Designing a minibinder against acylphosphatase

The target is acylphosphatase from unclassified Candidatus Hydrogenedentes.

Target sequence: MFDVLHVVVSGRVQGVGFRYAAHAEAVSLGLTGWIRNRADGSVEARFEGARNPLEQILAWCRQGPAWASVTGVVHEWSHAENKHETFEIRR

Starting binder sequence: DLKEYFFDFVEEIFENFIRELYELLNSGDKSIEEKIEELREKGEIFKKEVRRFFDLYSEFDPFSEEDIEQFRAFERLADLLVRLLERRVLRR

Every structure and change in binding described here is a computed prediction, not a measurement.

1. Q: In the binder's first helix, E12 hydrogen-bonds to the target backbone at V16 and G17, forms a salt bridge with target R19 and touches target G15 and Y20. Its neighbour I13 rests against target W67. Does E12D/I13V bind less or more avidly than the starting sequence? A: Far less avidly, by prediction. V13 still meets W67, but D12 keeps only the G15 contact and the G17 bond. Aspartate is probably too short to span the site, though both mutations may contribute.

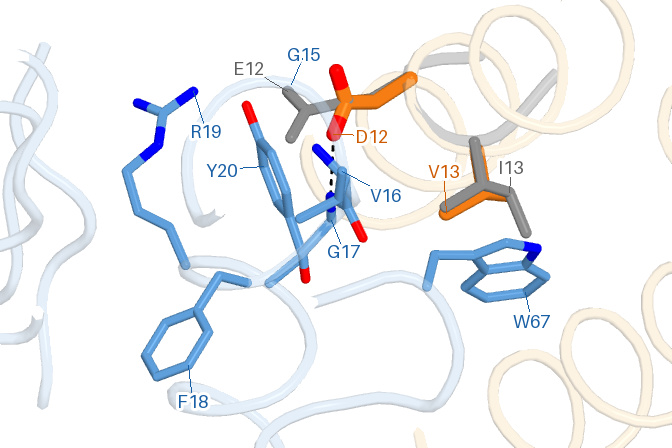
E12D/I13V beside target G15 to Y20 and W67, with old side chains gray, new ones orange and target residues blue. The close-ups each come from a single predicted structure, whose polar contacts are dashed; the text goes by what most predictions agree on, which may be fewer bonds.

2. Q: Binder Y5 lies against target Y20, H23 and I89, while binder D8 touches Y20 and pairs with target R91. How would you describe the impact of Y5F/D8H on binding? A: Negative, the prediction says. F5 keeps the same partners, while H8 stays on Y20 but loses the salt bridge. Histidine may be a poor neighbour for R91, but its effect can't be separated from that of the missing hydroxyl.

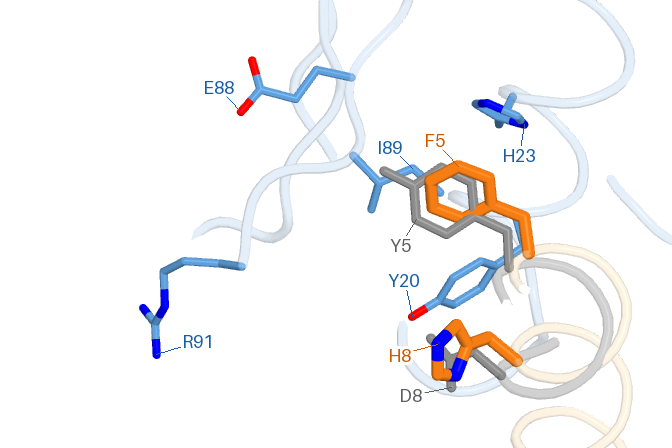
Y5F/D8H with target Y20, H23, I89 and R91.

3. Q: Binder E20 pairs with target R12 and touches target W67, far along the helix from where Y5 meets target Y20, H23 and I89. What's the verdict on Y5E/E20Q? A: Unfavourable, with much weaker predicted binding. No reliable bound arrangement emerges. Placing a charge beside I89 or giving up the R12 salt bridge could be responsible.

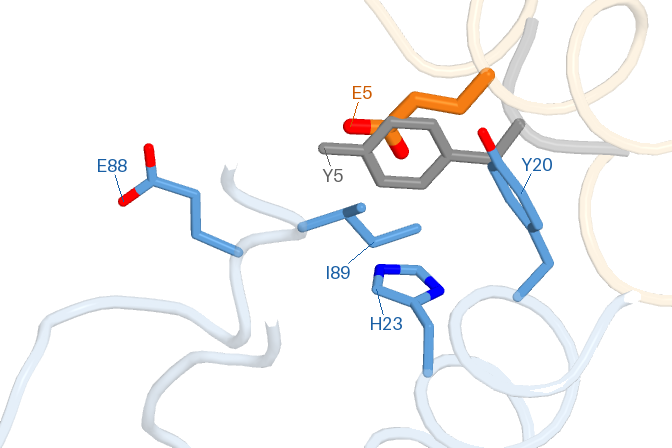
Y5E near target Y20, H23, E88 and I89.

4. Q: E12I puts a branched hydrocarbon in place of the glutamate that holds the target's V16 and G17 backbone and R19. Does this variant bind less or more avidly than the parent sequence? A: It is predicted to bind far less avidly, and it can't be placed on the target with confidence. Isoleucine's side chain makes neither hydrogen bonds nor salt bridges, which suggests those interactions anchor the binder.

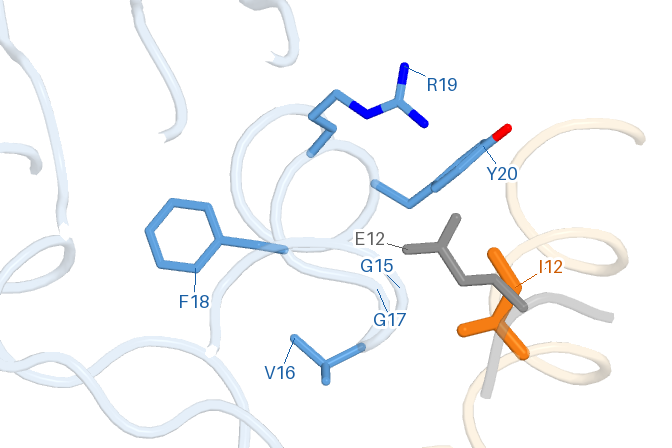
E12I with the target stretch from G15 to Y20.

5. Q: Y5F/E12Q removes the hydroxyl from the ring beside target Y20, H23 and I89, and the charge facing target R19. What is the impact on binding? A: Strongly negative, as modelled, with no dependable placement. Glutamine has glutamate's reach, so the charge itself probably matters, although Y5F may share the blame.

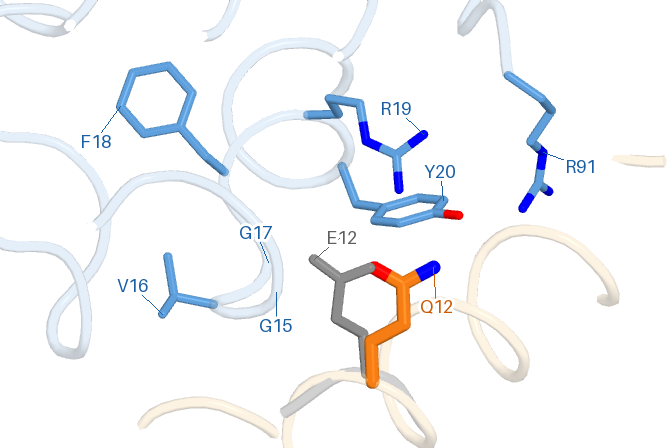
E12Q laid onto the parent's pose, with target G15 to Y20 and R91.

6. Q: Binder F9 sits against target G17 and Y20, and L56, in the binder's second helix, grazes target A24. What's the verdict on F9L/L56T? A: Unfavourable: computed binding is far weaker. The complex is too uncertain to read contacts from. Leucine may cover the glycine less well than a flat ring does, and threonine may unsettle the second helix.

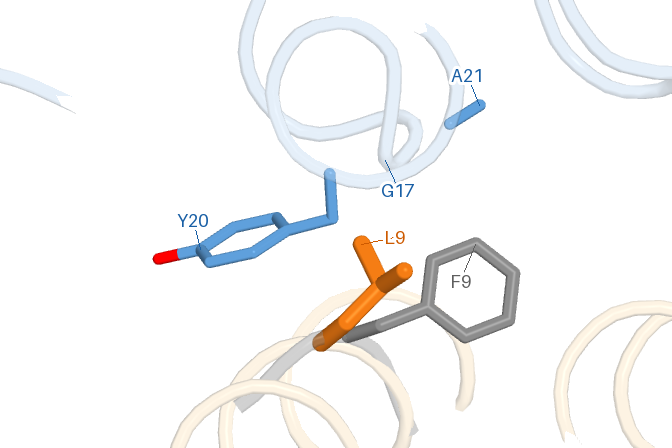
F9L laid onto the parent's pose, with target G17, Y20 and A21.

7. Q: L2, at the start of the binder's first helix, only brushes target H23. Does L2H bind less or more avidly than the parent sequence? A: About equally avidly, by prediction. H2 settles against H23 and binder F17 meets target W67, apparently to little effect. The starting sequence remains the parent.

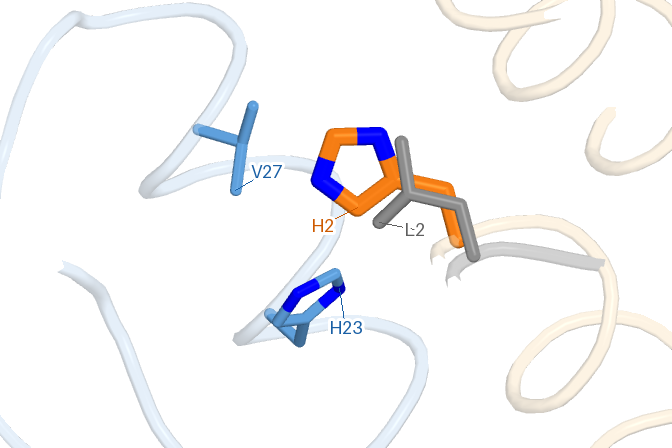
L2H near target H23 and V27.

8. Q: F9Y adds a hydroxyl to the ring covering target G17 and Y20. How would you describe its impact? A: Negative for predicted binding. Y9 keeps both partners, but binder Y5 loses contact with Y20, and binder Y57 loses its hydrogen bond to the Y20 backbone. Making room for the hydroxyl may nudge the surrounding interface out of place.

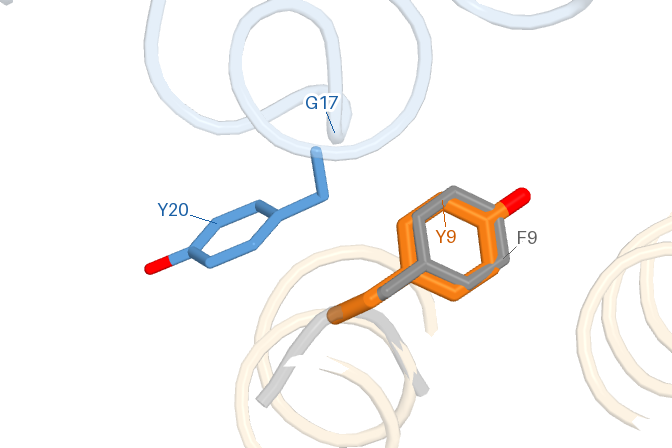
F9Y with target G17 and Y20.

9. Q: F53, in the binder's second helix, leans on A21 and A24 in a target helix. What's the verdict on F53Y? A: Favourable: predicted binding improves, and the variant becomes the parent sequence. Y53 keeps both alanine contacts and adds a hydrogen bond to target E25. Binder R19 and E49 also gain bonds to the target backbone, at G15 and A66 respectively. This hydroxyl probably helps because it has a polar partner within reach.

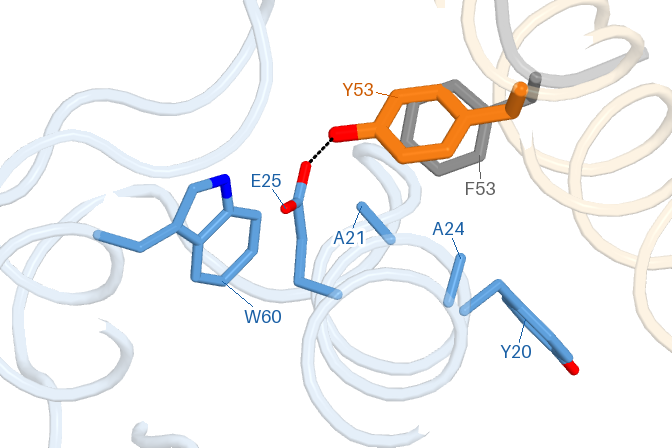
F53Y among target A21, A24, E25 and W60.

10. Q: Binder Y5 contacts target Y20, H23 and I89, while binder N16 lightly touches target R12, G15, V16 and W67. Does Y5W/N16R bind less or more avidly than the new parent sequence? A: Far less avidly, according to the prediction, with no trustworthy bound structure. Tryptophan may be too bulky here, or the new arginine may be repelled by target R12.

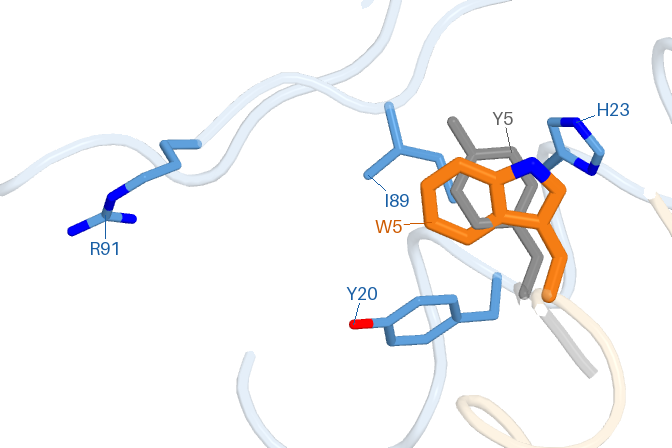
Y5W with target Y20, H23, I89 and R91.

11. Q: Binder D8 touches target Y20 and pairs with target R91, while binder N16 skims the target loops around V16 and W67. What impact does D8N/N16F have on binding? A: Positive, as computed, so both mutations join F53Y in the parent sequence. F16 nestles against target R12, V16 and W67, binder F17 and F46 close in on W67, and binder L56 meets target E25. N8 keeps Y20, but the R91 salt bridge goes, as does the one between binder E20 and target R12. The aromatic cluster plausibly outweighs these losses, though neither mutation is tested alone.

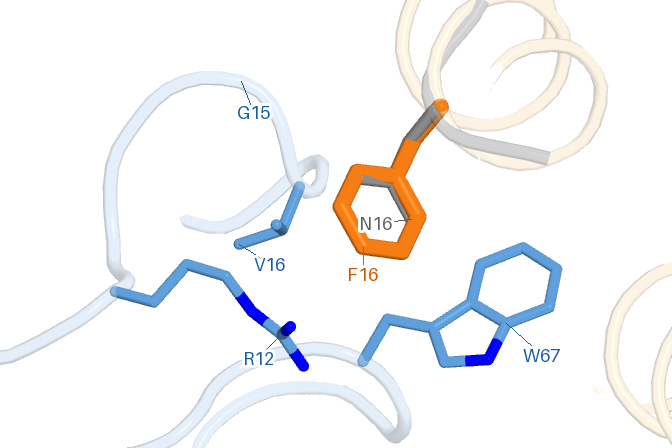
N16F with target R12, G15, V16 and W67.

12. Q: Y5T puts a small side chain where a ring spans target Y20, H23 and I89. What's the verdict? A: Neutral. Predicted binding is about unchanged, and the parent keeps Y5. T5 touches only H23, so the ring's other contacts appear dispensable, at least in this parent sequence.

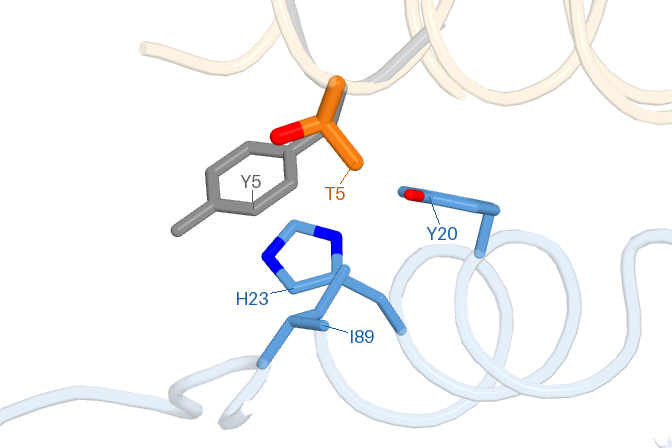
Y5T near target Y20, H23 and I89.

13. Q: F17, in the binder's first helix, presses on target W67. Does F17A bind less or more avidly than the parent sequence? A: Less avidly, the prediction suggests. A17 still reaches W67, but a methyl group presumably buries much less of the tryptophan than a phenyl ring does.

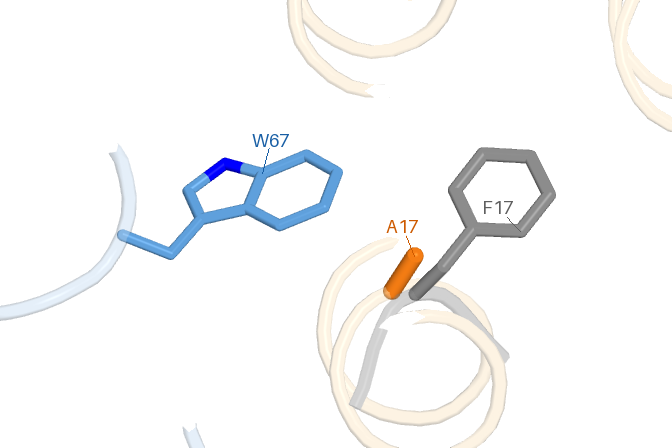
F17A beside target W67.

14. Q: In the binder's second helix, I36 has no consistent target contact and K42 just grazes target W67. How would you describe the impact of I36L/K42R? A: Negligible for modelled binding, and neither mutation is kept. L36 likewise lacks a steady partner and R42 only brushes W67, so these conservative swaps seem too peripheral to matter.

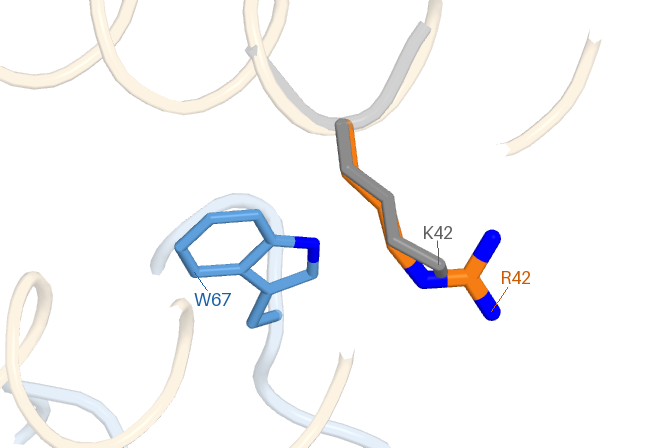
K42R, from the I36L/K42R variant, with target W67.

15. Q: What's the verdict on K42R alone, replacing the lysine at the fringe of target W67? A: Neutral, with predicted binding about the same, so K42 stays. R42 now lies more fully against W67, but the extra contact appears to add little.

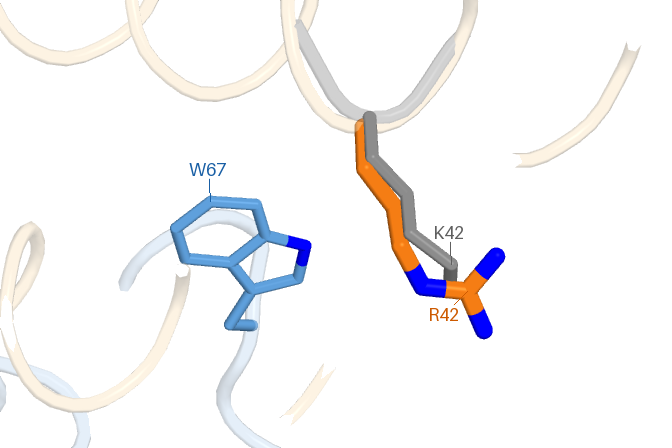
K42R with target W67.

16. Q: F17A/K42R changes both a ring that rests on target W67 and the lysine that skims it. Does this variant bind less or more avidly than the parent sequence? A: Less avidly, as computed. A17 has no steady target contact, R42 hardly reaches W67, and binder L56 leaves target E25 and S28, although binder F9 gains target A21. The single mutations point to F17A as the likely cause.

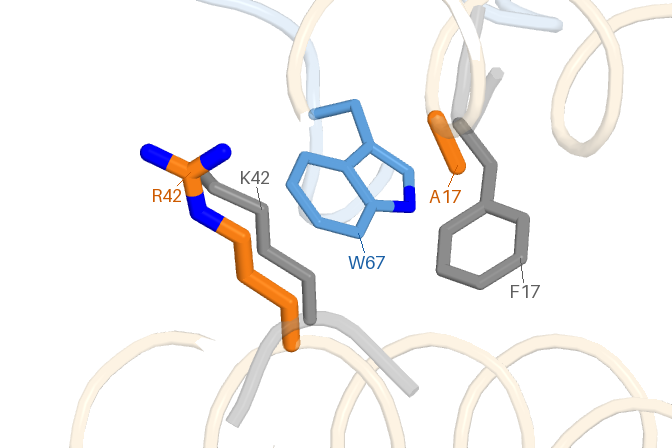
F17A/K42R with target W67.

17. Q: Binder F46 meets target W67 from the second helix. What is the impact of F46H on binding? A: Negative, by prediction, so F46 stays. H46 makes only glancing contact with target A66 and W67, and binder F17 and I45 lose W67. New contacts elsewhere, including binder L39 on W67, don't seem to compensate. The smaller, more polar ring probably loosens the hydrophobic cluster.

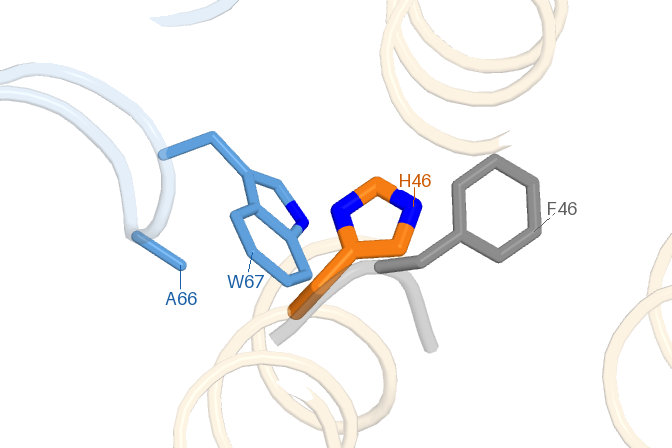
F46H near target A66 and W67, with the parent binder laid onto the variant's pose.

The best design overall is D8N/N16F/F53Y. Its interface is confidently modelled, and it is predicted to bind far better than the starting sequence.

Final binder sequence: DLKEYFFNFVEEIFEFFIRELYELLNSGDKSIEEKIEELREKGEIFKKEVRRYFDLYSEFDPFSEEDIEQFRAFERLADLLVRLLERRVLRR

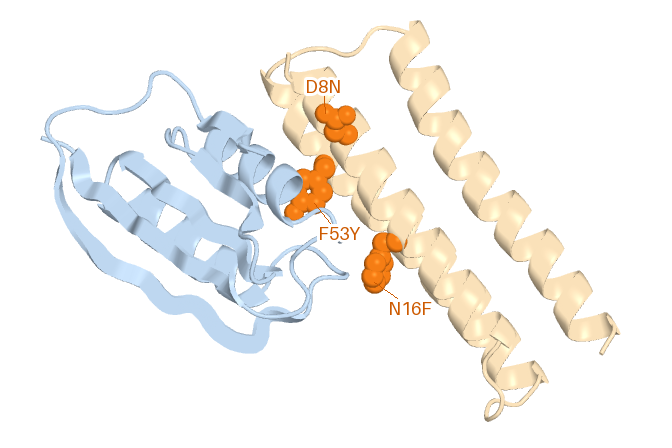
The final complex, with the target pale blue, the binder pale orange and the D8N/N16F/F53Y side chains as orange spheres.

So what does this target want from a binder? The predictions favour glutamate at binder position 12, with the length and charge to engage both the target's V16 and G17 backbone and R19. Every variant replacing it fares far worse. Around target W67 they favour a hydrophobic cradle of binder F16, F17 and F46, flanked by I13 and I45.

Along the target helix, the predictions prefer phenylalanine at binder position 9 and tyrosine at 53, where the hydroxyl finds target E25. Binder R52, L56, Y57 and F60 complete that face, though none is tested alone. Positions 2, 36 and 42 tolerate the swaps tried, and position 5 accepts threonine.

The predictions argue against alanine at binder position 17, histidine at 46 and tyrosine at 9. Glutamate or tryptophan at 5 and arginine at 16 also warrant caution, although each appears only alongside another mutation.